# A helical minibinder against the DUF7793 domain-containing protein of Saprospira grandis

The binder covers a largely hydrophobic surface of the Saprospira grandis DUF7793 domain-containing protein, formed by helices, strands and loops and bordered by charged side chains. It is a 63-residue minibinder with two helices. Every structure and outcome described here is a computational prediction, not a measurement.

Target sequence: MLGNKYYFFLFKKMYISGKNINPQIIMMTEELIRLKSIGPIDYYLRPDKIIYAKFDASKKSLTVKDIDESLLLLEEQAKIQGQALLVLVNLHQMPSLPIEVRKHLRSKEVSQFHENSKATALVISNSLSRLLGNLLLTLVTGQVIKLFATEEKAIDWLKQL

Starting binder: QSKLEKKLEILNKILEELEEEVEEELKKAKKNGDDDDSELQAAFAVVSFFQSYVRGRLEKEKQ

Computed backbone of the complex, before any changes:
Amino acid sequence: MLGNKYYFFLFKKMYISGKNINPQIIMMTEELIRLKSIGPIDYYLRPDKIIYAKFDASKKSLTVKDIDESLLLLEEQAKIQGQALLVLVNLHQMPSLPIEVRKHLRSKEVSQFHENSKATALVISNSLSRLLGNLLLTLVTGQVIKLFATEEKAIDWLKQL
Amino acid sequence: QSKLEKKLEILNKILEELEEEVEEELKKAKKNGDDDDSELQAAFAVVSFFQSYVRGRLEKEKQ
């Protein structure tokens, strides 16, 4: 949450000054490249090529269109990288999910996400959902979706793939 | 018919039951005015996301 506010402030200062880029802005953008904001989701490209998605419930509600635009963004990024993606999703600030969004999230159309992802790490603080998600996926060949309590551990796992 | 298909059908049923349990907890949180709603919403999104995976795999196994 603080990161988005600082990015807006620094970005605006850079445009107003015109000629000089604030060194702090350069350092921050070199670590993460902002790809797009889609509804309540901010998408970034990390230096290690991991796609980082972070929800911010204070911004907007999630819509079916946001999900579909996200699928297109991920398909485009997979084409740019020439391979299925490594994706990090921070779900800490998940917005309320209307019924039509919930139905769409579990639909076969969203299964397209899994075709463009080599592995997805989901960061949540709910220990029950984390435990059950990992247990359920051990029943299929290979773990392509895994839950973590911290972004640091999620990144460590993704980098070893 | 296959062992994998049977396992995926069982997983899908478990995920449907988990969805119902999370829905019940969300209703309780709303009645209590609990502002922890975001964690329960994340749990619901995770369950739904896994359902899309399992359903996609089931479709491939049946075809």

Each variant is built on, and compared with, the working design, meaning the best one so far. All edits are to the binder.

## 1. L11A

L11A, in helix 1, ranks higher and is carried forward. Leucine touches target L136 and L139, while alanine keeps only L139. In helix 2, binder F49 gains a backbone hydrogen bond to target H114, and binder Y53 reaches target V140. The smaller side chain may let the binder settle more closely.

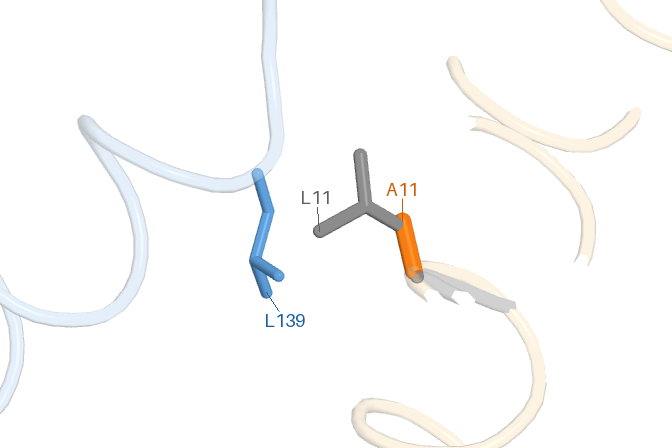
L11A near target L139, with the old binder laid onto the new pose, the old side chain gray, the new one orange and target residues blue. Each close-up shows one of several predicted models, with close polar atoms joined by dashes; the text counts only contacts that most of the models share.

## 2. K13R+L15I+F49Y

K13R+L15I+F49Y is much less likely to bind, by the model, and yields no reliable pose. In the working design, K13 has no stable target contact, L15 touches target L139, and F49 lies against target F113 and T120. A tyrosine hydroxyl could be hard to bury there, but the edits cannot be separated.

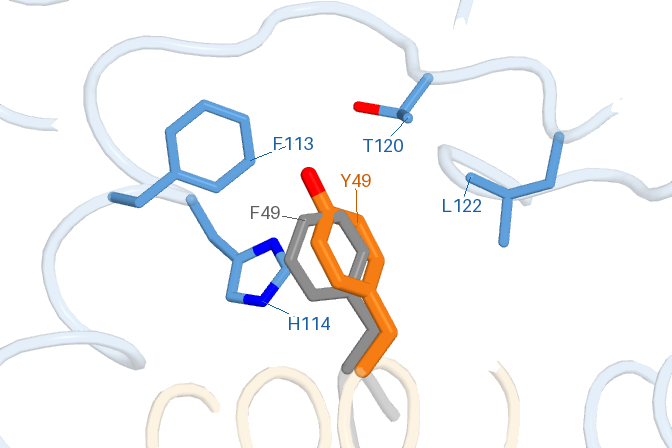
F49Y with target F113, H114, T120 and L122.

## 3. A42G

A42G, in helix 2, is computed to be unfavorable. Alanine rests against target L91, whereas glycine only grazes L91 and M94, and binder S48 and S52 lose their packing against target R106. Removing the methyl group probably costs both hydrophobic contact and helix stability.

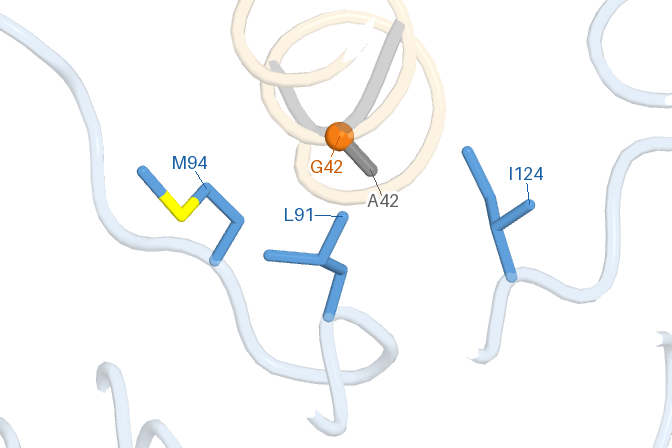
A42G with target L91, M94 and I124.

## 4. E17L+E21F+K28F

E17L+E21F+K28F ranks lower. None of these helix 1 positions holds a lasting target contact before or after, so charged residues become hydrophobic ones with no partner to cover them. Contacts elsewhere shift in both directions and do not clearly explain the result.

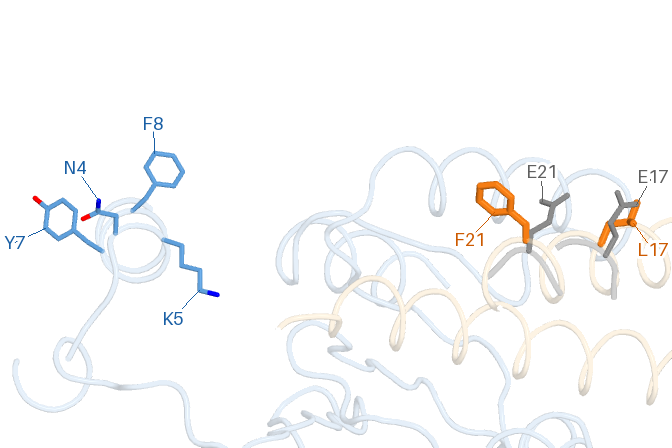
E21F and E17L with target N4, K5, Y7 and F8.

## 5. A11I+E21Y+R55W

A11I+E21Y+R55W is inferior by the score. I11 touches target L139 just as alanine does, and Y21 finds no stable partner. In helix 2, W55 lies against target K108 but gives up arginine's hydrogen bond to the backbone of target R106. Binder E59 loses its packing on K108, and F49 its backbone bond to target H114. These losses may outweigh relief of the repulsion between the two arginines.

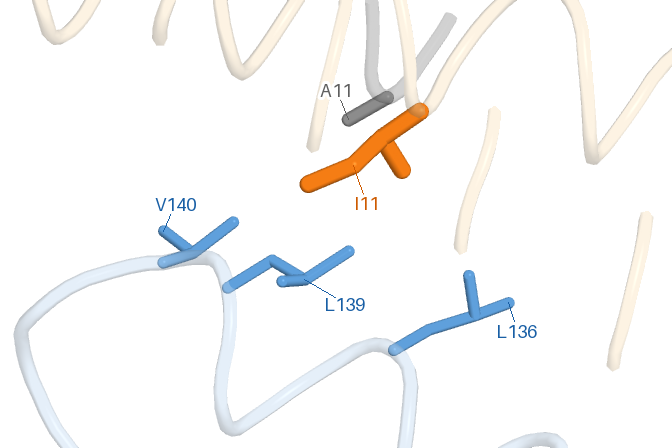
A11I with target L136, L139 and V140.

## 6. S52H

S52H, in helix 2, is computed to be strongly unfavorable. Serine fits against target R106 and V110 and hydrogen-bonds to H114. With histidine, the model cannot place the binder confidently, which suggests that the ring is too large for this polar spot.

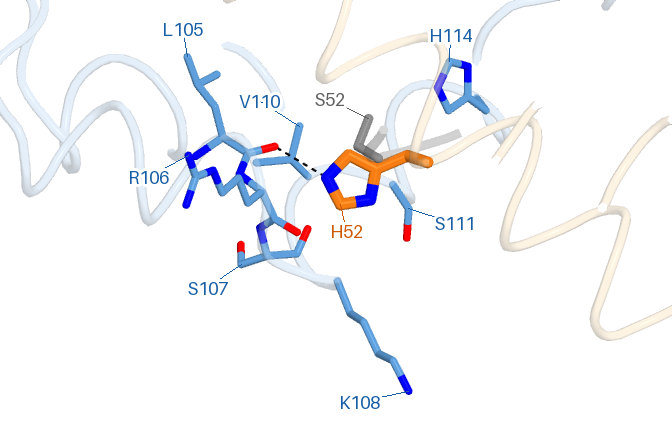
S52H with target R106, V110, S111, H114 and their neighbors.

## 7. I14Y+E21M+A43F

I14Y+E21M+A43F is expected to reduce affinity. Y14 keeps isoleucine's contact with target L139, and M21 makes no steady one. F43 trades alanine's contact with target L128 for I124, S129 and L132, while binder E39 and Q41 lose packing. The ring may displace this end of helix 2, though its effect is not isolated.

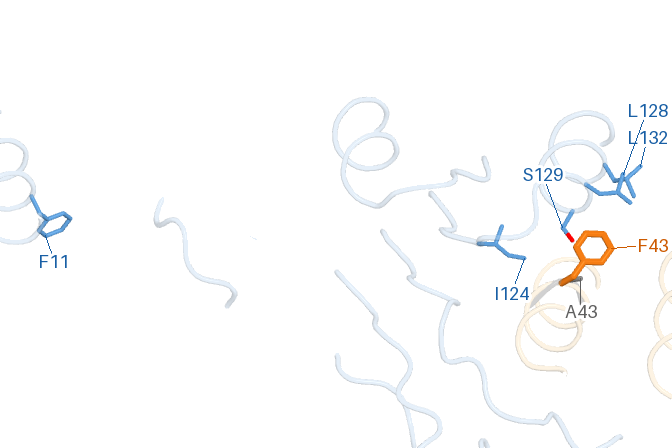
A43F with target I124, L128, S129 and L132.

## 8. Q41L

Q41L ranks below the working design. In helix 2, glutamine lies along target M94, P95 and S96 and hydrogen-bonds to the backbone of L97. Leucine touches M94 and L97 but cannot form that bond, and in this setting its hydrophobic contact apparently does not compensate.

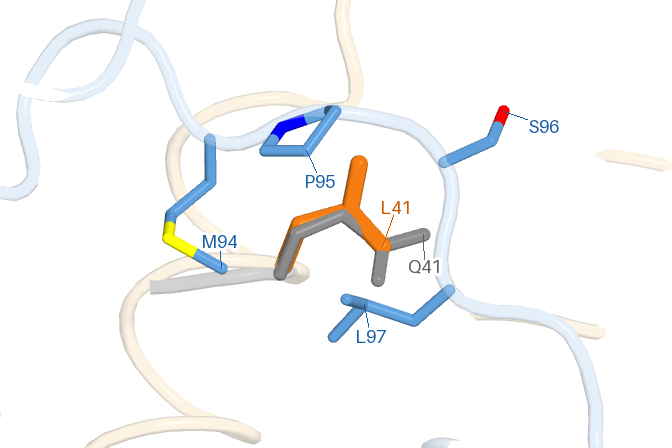
Q41L with target M94, P95, S96 and L97.

## 9. E39F

E39F is less likely to bind, by the model. The helix 2 glutamate sits against target S125, whereas phenylalanine moves to S127 and L128. An aromatic ring may suit this serine-rich edge less well than a polar group does.

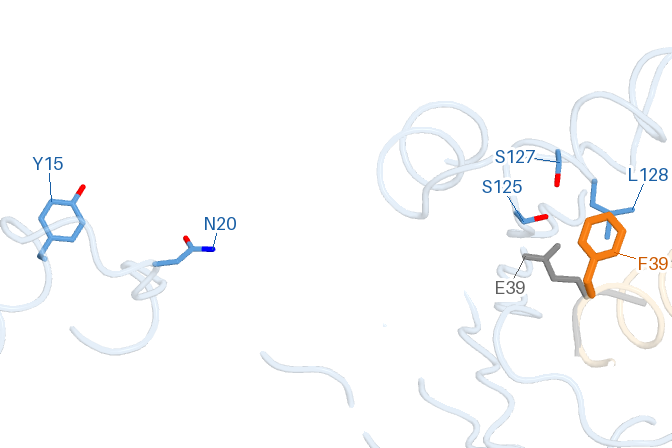
E39F with target S125, S127 and L128.

## 10. Y53E

Y53E, in helix 2, is inferior by the score. Tyrosine spans target H114, V140, V144 and I145, with a backbone hydrogen bond to H114. Glutamate retains only V144 and I145. Replacing a broad ring with a charge beside these hydrophobic residues is the likely cost.

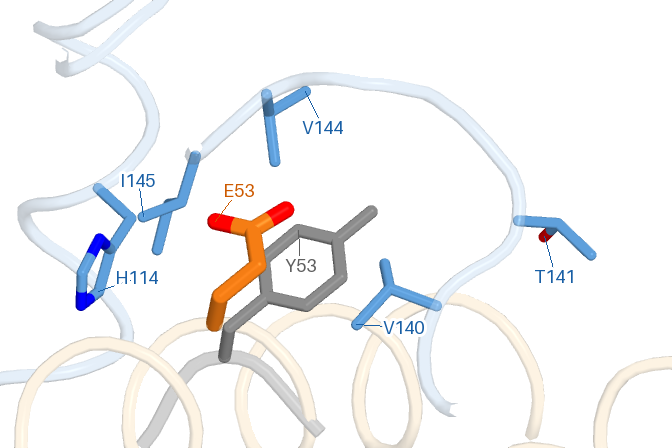
Y53E with target H114, V140, T141, V144 and I145.

## 11. F49V

F49V is expected to reduce affinity. Phenylalanine reaches target F113 and T120 and makes a backbone hydrogen bond to H114, while valine merely brushes H114, L122 and I145. Binder S48 and S52 also lose contacts. Valine seems too short to fill this site.

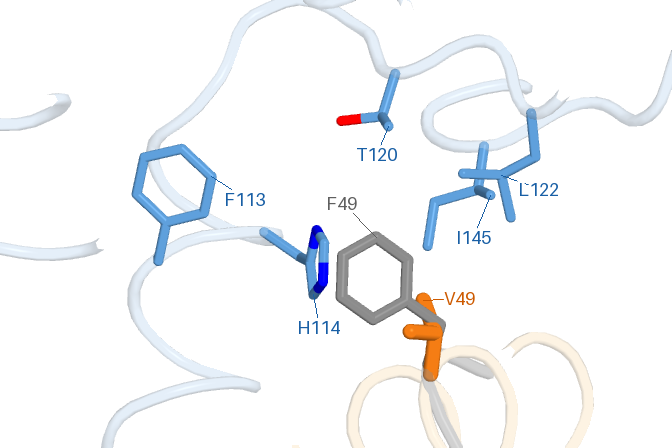
F49V with target F113, H114, T120, L122 and I145.

## 12. S48A

S48A is computed to be favorable and joins L11A in the working design. Both serine and alanine sit against target L105 and R106, and no contact is gained, so the contacts do not explain the result. Alanine favors helices and has no hydroxyl to bury, which may account for it.

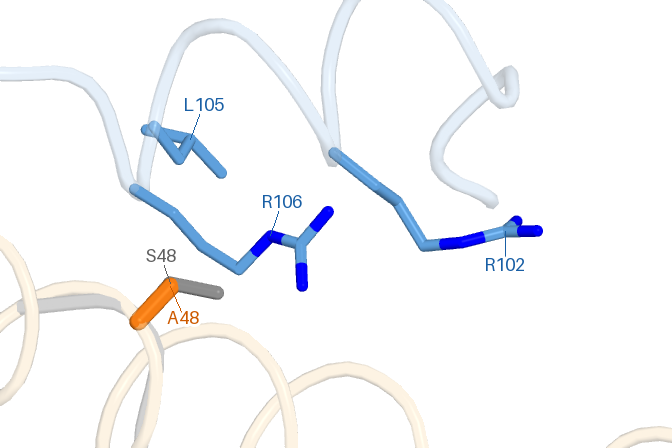
S48A with target R102, L105 and R106.

## 13. A42G

A42G, now alongside A48, ranks far lower. Alanine here makes only marginal contact with target L91, M94 and L128, and glycine is similarly loose. However, binder A43 loses target L128, and binder V46 loses target L122. With so little direct contact at stake, a less stable helix 2 is a plausible cause.

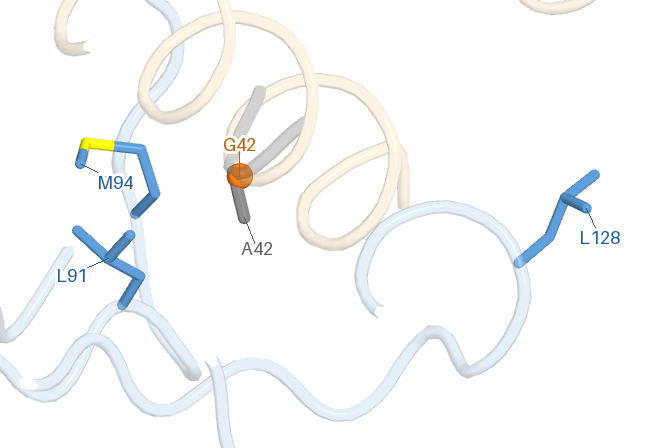
A42G with target L91, M94 and L128.

## 14. S38H+Q41L+A45F

S38H+Q41L+A45F is expected to enhance affinity, and all three helix 2 edits are carried forward. Where S38 hardly reaches the target, H38 hydrogen-bonds to the backbone of M94. L41 lies along target M94, S96 and L97, without glutamine's hydrogen bond. A45 touches only target M94, but F45 extends to F55, L91 and L105 as well.

Since Q41L alone ranks lower in variant 8, the gain probably comes from the other edits or from the combination. Neither S38H nor A45F is tested alone.

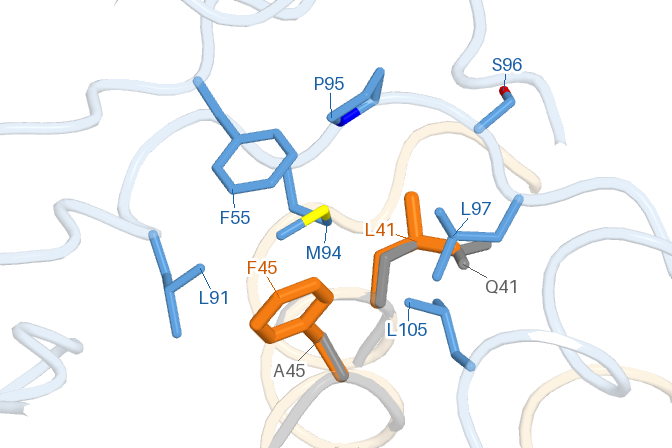
Q41L and A45F with target F55, L91, M94, S96, L97 and L105.

## 15. A42G+A43Q+S52H

A42G+A43Q+S52H is computed to be unfavorable. G42 remains only loosely in touch with the target, and Q43 swaps contact with target L128 for a hydrogen bond to S129. H52 lies against target R106, V110 and S111 but lacks serine's bond to H114. Binder E39 also loses its bond to target S125. A42G and S52H each rank lower alone, so either could contribute.

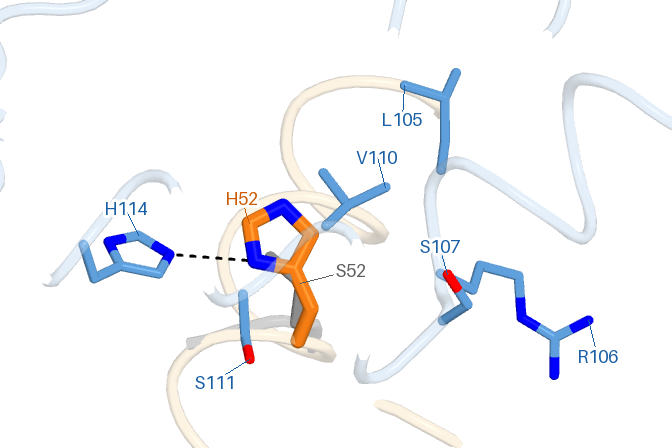
S52H with target R106, V110, S111, H114 and their neighbors.

## 16. L41K

L41K is far inferior by the score. Lysine keeps target M94 and S96 and picks up P95, but loses L97. Binder A43 and F44 also lose target L128 and R106, respectively. Lysine offers neither leucine's contact with L97 nor glutamine's bond to it, and its charge may be poorly tolerated on this loop.

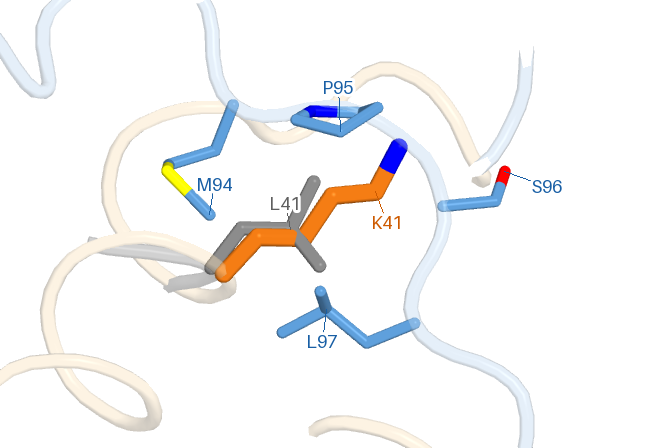
L41K with target M94, P95, S96 and L97, with the old binder laid onto the new pose.

## 17. S52H

S52H, alone on the current working design, is expected to reduce affinity sharply. Histidine keeps target V110 and the hydrogen bond to H114, and adds S111. Yet helix 1 contacts rearrange, and binder E39 and A43 lose their packing on target S125 and L128. The bond to H114 is evidently not enough, and the ring's bulk probably shifts the binder.

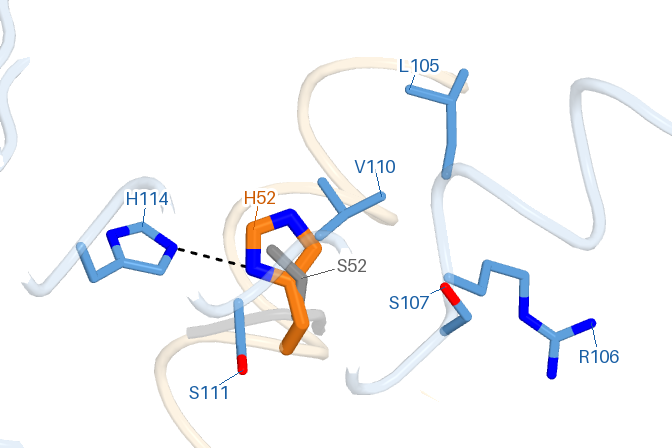
S52H with target R106, V110, S111, H114 and their neighbors.

## What this target wants from a binder

The best design is variant 14, which carries L11A+S38H+Q41L+A45F+S48A. It ranks far above the start and has a confidently predicted interface.

Final binder: QSKLEKKLEIANKILEELEEEVEEELKKAKKNGDDDDHELLAAFFVVAFFQSYVRGRLEKEKQ

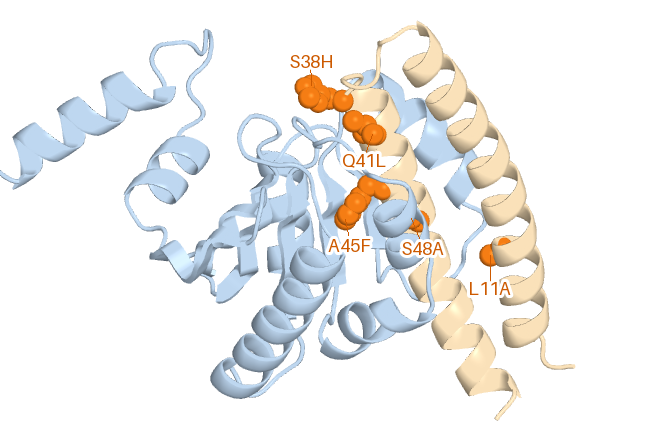
The whole final complex, with the target pale blue, the binder pale orange and side chains that differ from the start as orange spheres.

Helix 2 carries most of the interface, and the predictions favor large aromatic side chains at its core. Binder F49 lies against target F113, H114, T120, L122 and I145, and binder Y53 against H114, T141, V144 and I145. Binder V46 and F50 extend this hydrophobic face. F45, reaching target F55, L91, M94 and L105, is favored as a set with H38 and L41.

Small residues are preferred around these: alanine at binder positions 11, 42 and 48, and serine at 52. At the rim, the model favors keeping binder E39 beside target S125. Binder E19, E23, E59 and K60 form salt bridges with target R106, R102, K108 and E115, respectively, although no variant tests them.

The predictions argue against glycine at binder position 42, histidine at 52, lysine at 41, phenylalanine at 39, valine at 49 and glutamate at 53. They also give no support to adding hydrophobic groups at helix 1 positions that make no target contact.